User: The target is a DUF6883 domain-containing protein from Phenylobacterium sp.

Target sequence: MRLPKGELAIVDDRKVIDYLLSSTHPIGRHKAQVFKSALGLTAEGAFFFKDELRRAAIEGEAEITGQDAYGVRFRIDFQLTLNSKTAVIRSAWLSPATDQPPVFLTAFVV

Starting nanobody, numbered sequentially along the chain: DVQLQESGGGLVQAGGSLRLSCAASGSDLIDYFVGWWRQAPGKEREFVARIYAGRHIYLADSVKGRFTISIDSAENTLALQMNRLKPEDTAVYYCFAIDEDSYWGQGTQVTVSS

Expert: All the structures and binding effects discussed here come from a prediction model, and none from a laboratory measurement.

User: The first step is p.Ser27Leu in the binder's CDR1, where the serine only grazes target Ile27. What happens?

Expert: The variant is inferior by the score, so the starting design remains the incumbent. The model cannot place it reliably on the target, which leaves it unclear why changing such a marginal contact matters.

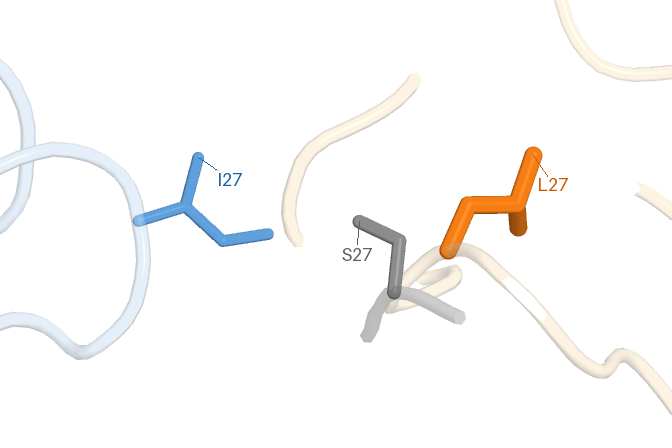
The p.Ser27Leu site beside target Ile27, with the old side chain in gray, the new one in orange and target residues in blue. The close-ups each come from a single predicted structure, whose polar contacts are dashed; the text follows the consensus of the predictions, so the two can differ.

User: What about p.Tyr58Ser in CDR2? The tyrosine rests against Thr98 and Gln100 in a target loop.

Expert: This is predicted to weaken binding greatly, and no dependable binding pose emerges. Serine is probably too short to cover the surface that the ring covers.

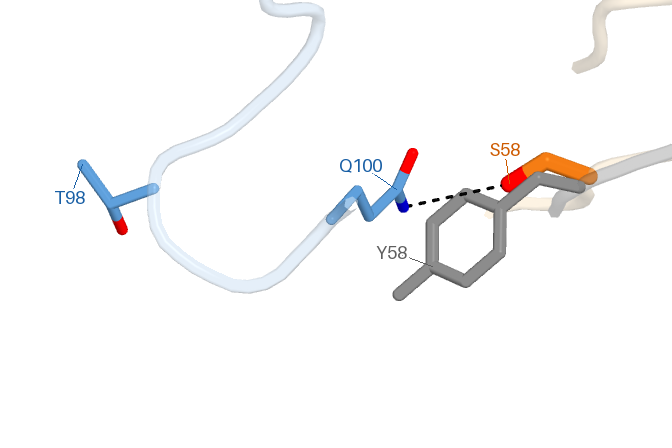
The p.Tyr58Ser substitution with target Thr98 and Gln100.

User: Next is p.Tyr52Ile, also in CDR2. This tyrosine touches target Ile10, Asp12, Lys15 and Val103, and hydrogen bonds to the backbone of target Phe104.

Expert: By the model, the variant is less likely to bind, and its position on the target is uncertain. Isoleucine is hydrophobic but lacks both the flat ring and the hydroxyl, so it presumably cannot replace the packing or the hydrogen bond.

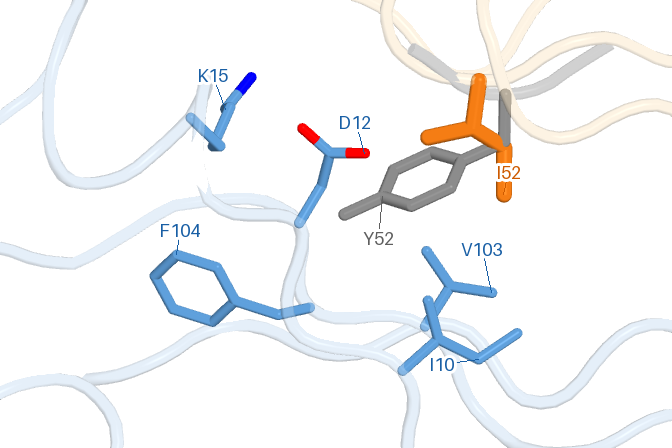
The p.Tyr52Ile substitution among target Ile10, Asp12, Lys15, Val103 and Phe104.

User: How does p.Tyr58Trp fare, in place of the ring lying against target Thr98 and Gln100?

Expert: It is inferior to the incumbent by the score. There is no trustworthy pose to inspect, but aromatic character alone seems insufficient here, and tryptophan's double ring may be too bulky.

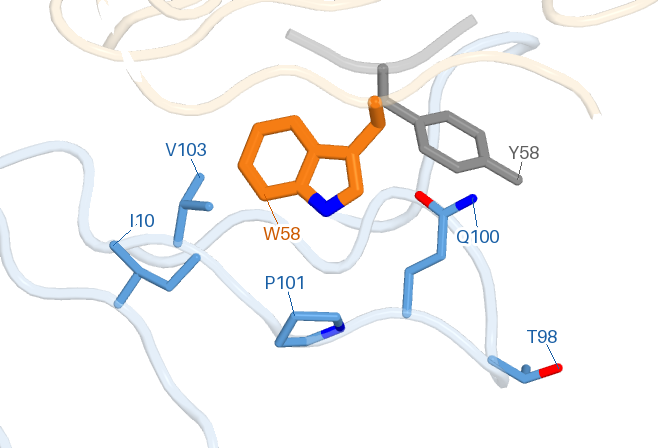
The p.Tyr58Trp substitution near target Ile10, Thr98, Gln100, Pro101 and Val103.

User: And p.Tyr58Arg, at that same contact with target Thr98 and Gln100?

Expert: The prediction is for weaker binding. Arginine still touches target Gln100, and binder Arg50 gains a hydrogen bond to that residue, but the contact with target Thr98 disappears. A flexible, charged chain probably covers this loop less well than a ring.

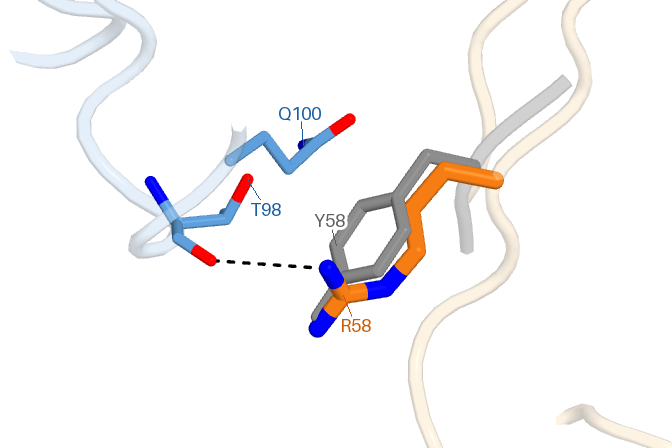
The p.Tyr58Arg substitution beside target Thr98 and Gln100.

User: In CDR1, the binder's Ile30 makes only glancing contact with Arg14 on a target helix. What does p.Ile30Ser do?

Expert: It is predicted to strengthen binding, and the variant becomes the incumbent. Ser30 lies against target Arg14 and forms a hydrogen bond with it involving the backbone. Binder Asp31 gains a salt bridge to the same arginine, and binder Ala53 now touches it too. The smaller side chain seems to make room for Arg14 to settle between the binder's loops.

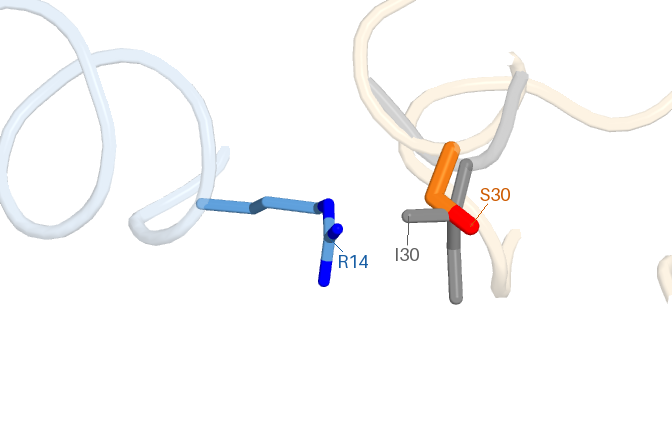
The p.Ile30Ser substitution next to target Arg14.

User: With Ser30 carried forward, the next step is p.Ile98Val in CDR3. The isoleucine contacts target Tyr70, Arg73, Leu94 and Leu105.

Expert: This one is superior by the score and joins Ser30 in the incumbent. Valine keeps only the contact with target Arg73, but the binder's framework Trp104 now meets target Asp68 and Ala69, with a hydrogen bond to Asp68. Removing a methyl group may let this side of the binder sit closer.

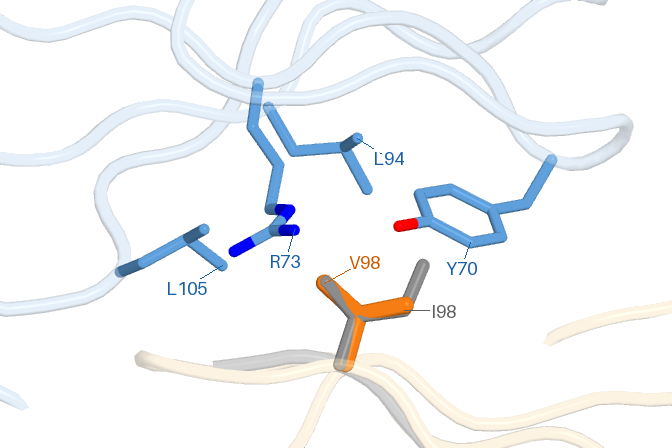
The p.Ile98Val substitution with target Tyr70, Arg73, Leu94 and Leu105.

User: What follows from p.Ser30Trp, where the serine sits against target Arg14?

Expert: The model rates the variant less likely to bind. Tryptophan also touches target Arg14, but binder Ala53 loses its contact with that arginine. As with the original isoleucine, bulk here probably keeps Arg14 from nestling in.

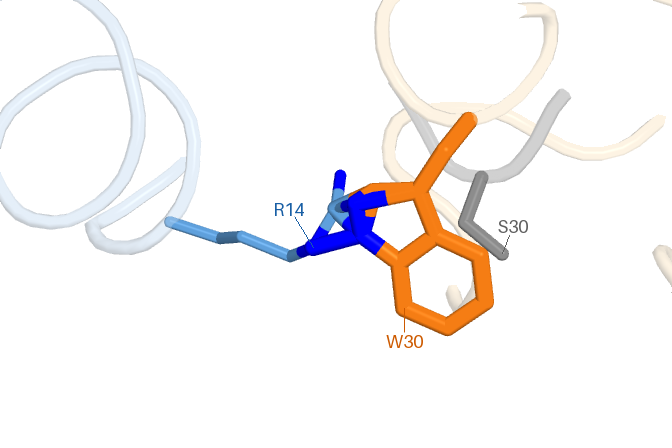
The p.Ser30Trp substitution next to target Arg14.

User: Then comes p.His56Tyr in CDR2. The histidine touches target Ile10 and hydrogen bonds to target Asp12.

Expert: By the score, it is far inferior. Tyrosine keeps both interactions and also presses against Asp12. However, binder Arg55 ends up near target Arg14, and binder Ala53 loses touch with that residue. The larger ring may rearrange the region and bring the positive charges together, so preserving local contacts does not seem to be enough.

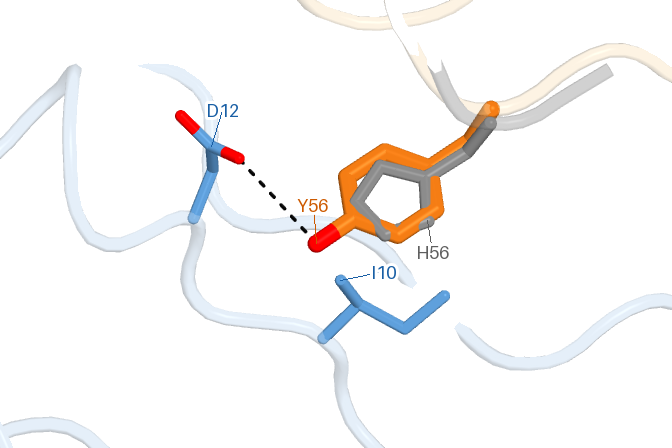
The p.His56Tyr substitution with target Ile10 and Asp12.

User: In the incumbent, the binder's Val98 leans on target Arg73. How about p.Val98Gln?

Expert: Predicted binding weakens sharply, and the model finds no convincing arrangement for the pair. A longer, polar side chain may be a poor match for a site bordered by target Leu94 and Leu105.

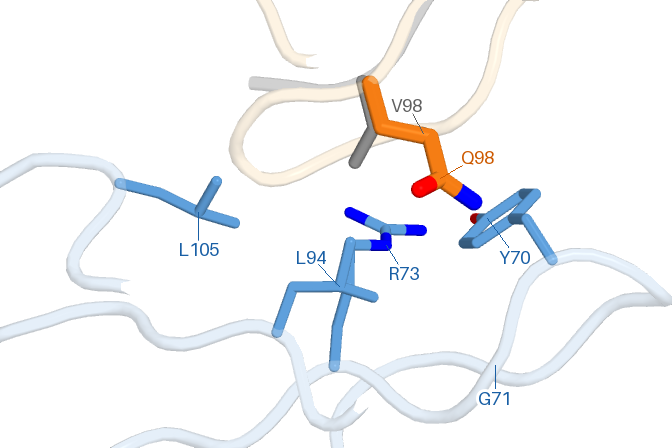
The p.Val98Gln variant laid onto the earlier design's pose, with target Tyr70, Gly71, Arg73, Leu94 and Leu105.

User: And p.Val98Tyr, again replacing the valine against target Arg73?

Expert: It is much less likely to bind, by the model. Tyrosine reaches target Asp68, Arg73, Leu94 and Leu105, and hydrogen bonds to Asp68. Other contacts appear, including binder Phe33 and Phe47 with target Tyr70, but Phe33 leaves target Pro96, and binder Tyr52 leaves target Ile10 and Lys15. The big ring seems to win its own contacts by shifting the binder off important ones.

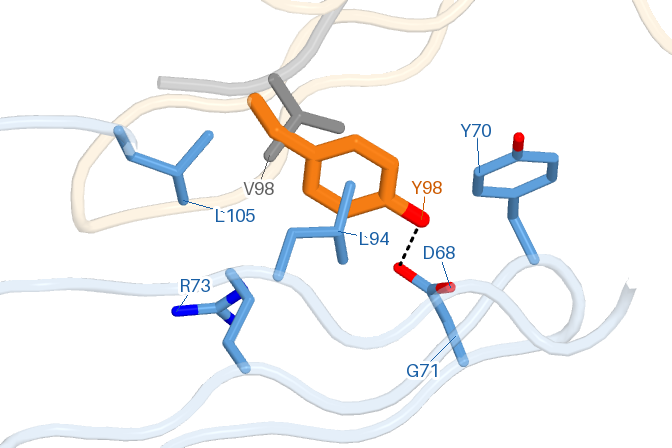
The p.Val98Tyr substitution among target Asp68, Tyr70, Gly71, Arg73, Leu94 and Leu105.

User: Further along CDR3 is p.Ser102Pro. The serine lies against target Tyr70.

Expert: The variant is more likely to bind, by the model, and takes over as the incumbent, keeping Ser30 and Val98. Proline touches both Tyr70 and Arg73 of the target. Binder Val98 switches from target Arg73 to Leu105, and binder Asp99 gains a hydrogen bond to target Tyr19, though binder Trp104 loses its packing against target Asp68. Proline's ring suits an aromatic neighbor, and its rigidity may steady the loop.

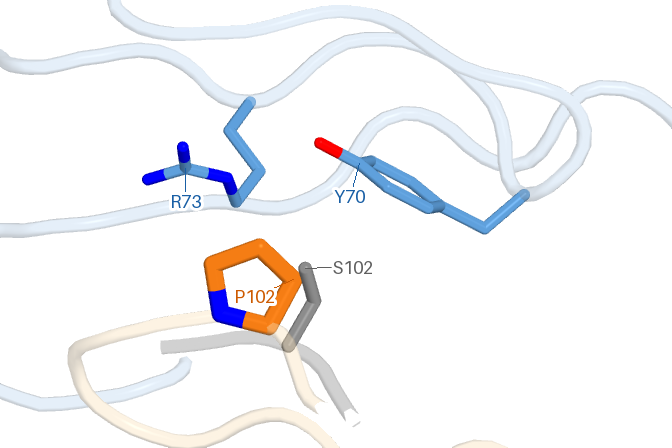
The p.Ser102Pro substitution with target Tyr70 and Arg73.

User: What about p.Tyr52Val? The tyrosine now contacts target Ile10, Asp12, Lys15, Val103 and Phe104, and still hydrogen bonds to the Phe104 backbone.

Expert: The model predicts much weaker binding and cannot settle on a reliable pose. Like isoleucine, valine probably leaves this pocket underfilled, and its side chain cannot supply the hydrogen bond.

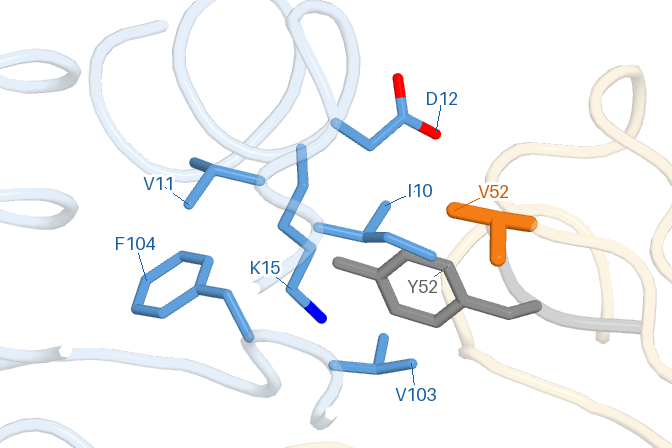
The p.Tyr52Val substitution among target Ile10, Val11, Asp12, Lys15, Val103 and Phe104.

User: In CDR3, the binder's Glu100 forms a salt bridge with target Lys31 and touches target Thr106. What does p.Glu100Tyr do?

Expert: It is about level by the score, so the incumbent stays. Tyrosine gives up the salt bridge, lies against target Ala92, Thr106 and Phe108, and makes a backbone-mediated hydrogen bond with target Arg73. Binder Asp99 and Trp104 add contacts, while binder Ser30 loses its packing against target Arg14. The gains and losses appear to cancel.

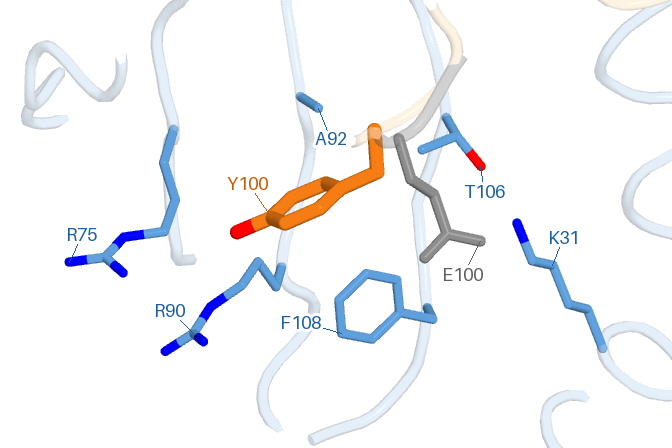
The p.Glu100Tyr substitution with target Lys31, Arg75, Arg90, Ala92, Thr106 and Phe108.

User: Next is p.Asp28Tyr in CDR1, where the aspartate has a salt bridge to target Arg14.

Expert: Predicted binding is essentially unchanged, and the substitution is not kept. Tyrosine rests on target Pro26 and Ile27 instead, and binder Ala53 gains a backbone hydrogen bond with target Arg14. Binder Ser30 no longer lies against Arg14, and binder Glu100 loses its salt bridge to target Lys31. New packing plausibly offsets the lost charge pairs.

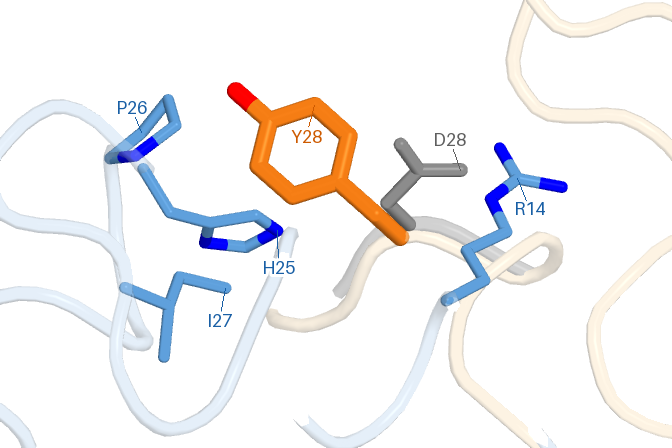
The p.Asp28Tyr substitution near target Arg14, His25, Pro26 and Ile27.

User: How does p.Tyr58Arg do in the present incumbent, whose tyrosine still covers target Thr98 and Gln100?

Expert: Once again it is inferior by the score. As before, arginine keeps only target Gln100, to which binder Arg50 adds a hydrogen bond. This time binder Ser30 also loses its packing against target Arg14. The repeat suggests that the extra hydrogen bond cannot make up for the ring.

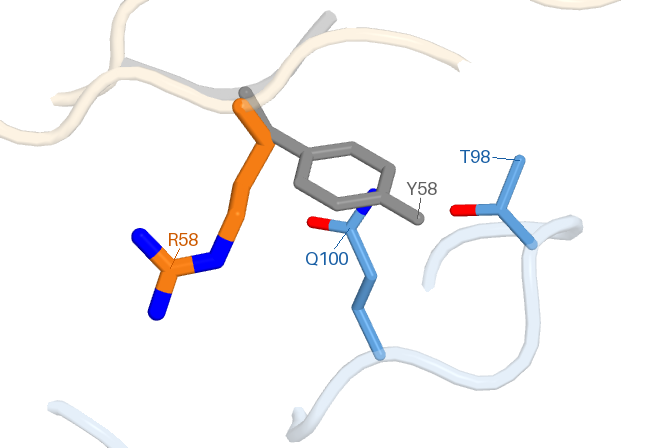
The p.Tyr58Arg substitution with target Thr98 and Gln100.

User: And p.Tyr58His, facing the same target Thr98 and Gln100?

Expert: By the model, it is about as likely to bind as the incumbent, which stays in place. Histidine maintains both contacts. Taken with serine, tryptophan and arginine, this suggests that a single flat ring matters here and that the tyrosine hydroxyl is dispensable.

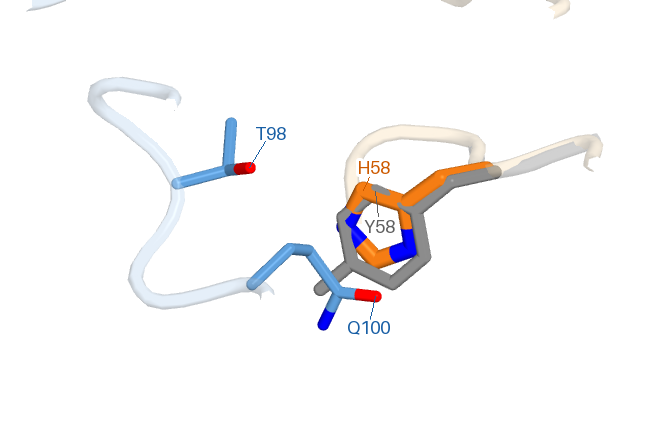
The p.Tyr58His substitution beside target Thr98 and Gln100.

User: What happens with p.Ala53Phe in CDR2? The alanine is tucked against target Asp12, Arg14 and Lys15.

Expert: It is predicted to weaken binding. Phenylalanine keeps Asp12 and Lys15, but loses target Arg14, as do binder Ser30's packing and binder Asp31's salt bridge. Binder Arg55 now meets that arginine, placing like charges together, and binder Arg50 replaces Phe33 against target Pro96. The ring probably crowds Arg14 out of its favorable position.

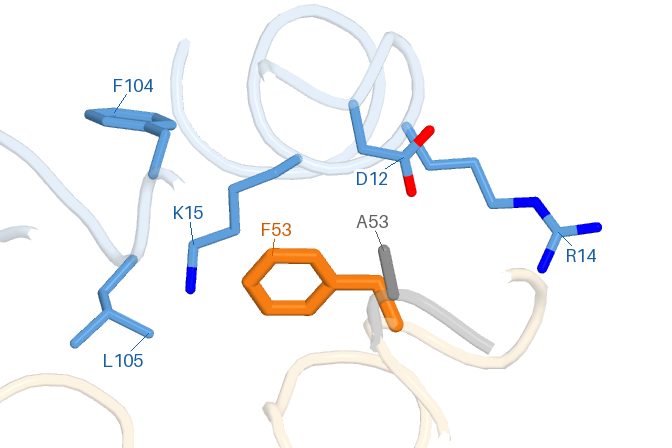
The p.Ala53Phe substitution with target Asp12, Arg14, Lys15, Phe104 and Leu105.

User: Which design comes out best overall?

Expert: The one carrying p.Ile30Ser + p.Ile98Val + p.Ser102Pro. It is far superior to the start by the score, and its interface is predicted with confidence.

Final sequence: DVQLQESGGGLVQAGGSLRLSCAASGSDLSDYFVGWWRQAPGKEREFVARIYAGRHIYLADSVKGRFTISIDSAENTLALQMNRLKPEDTAVYYCFAVDEDPYWGQGTQVTVSS

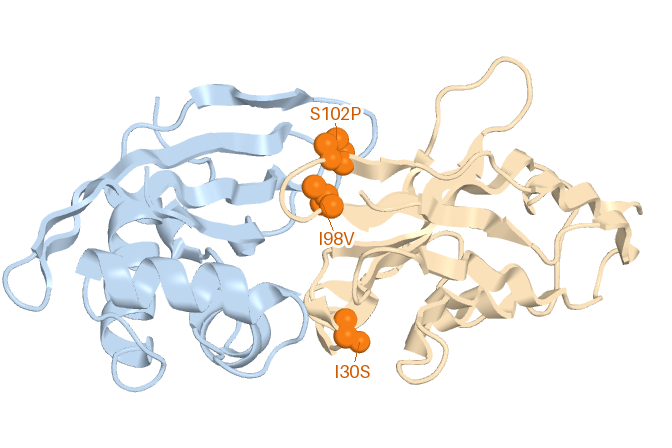
The whole final complex, with the target in pale blue, the binder in pale orange and side chains that differ from the start as orange spheres.

User: What does this target want from a binder?

Expert: The predictions favor tyrosine at binder position 52, filling the pocket around target Ile10, Lys15 and Val103 and bonding to the Phe104 backbone. They favor a single ring, tyrosine or histidine, at binder position 58 against target Thr98 and Gln100, and histidine over tyrosine at binder position 56 beside target Asp12.

Target Arg14 seems to need room, which binder Ser30 and Ala53 provide while binder Asp31 pairs with its charge. In CDR3, the model prefers a small, nonpolar valine at position 98, near target Leu105, and proline at 102 against target Tyr70 and Arg73. Binder Phe33, Trp37, Phe47 and Phe96 add aromatic packing, though no step tests them. Binder positions 28 and 100 each tolerate trading a salt bridge for tyrosine packing.

The predictions argue against bulk at binder positions 30, 53 and 98, glutamine at 98, leucine at 27, losing the ring at 52 or 58, and changes that bring binder Arg55 close to target Arg14.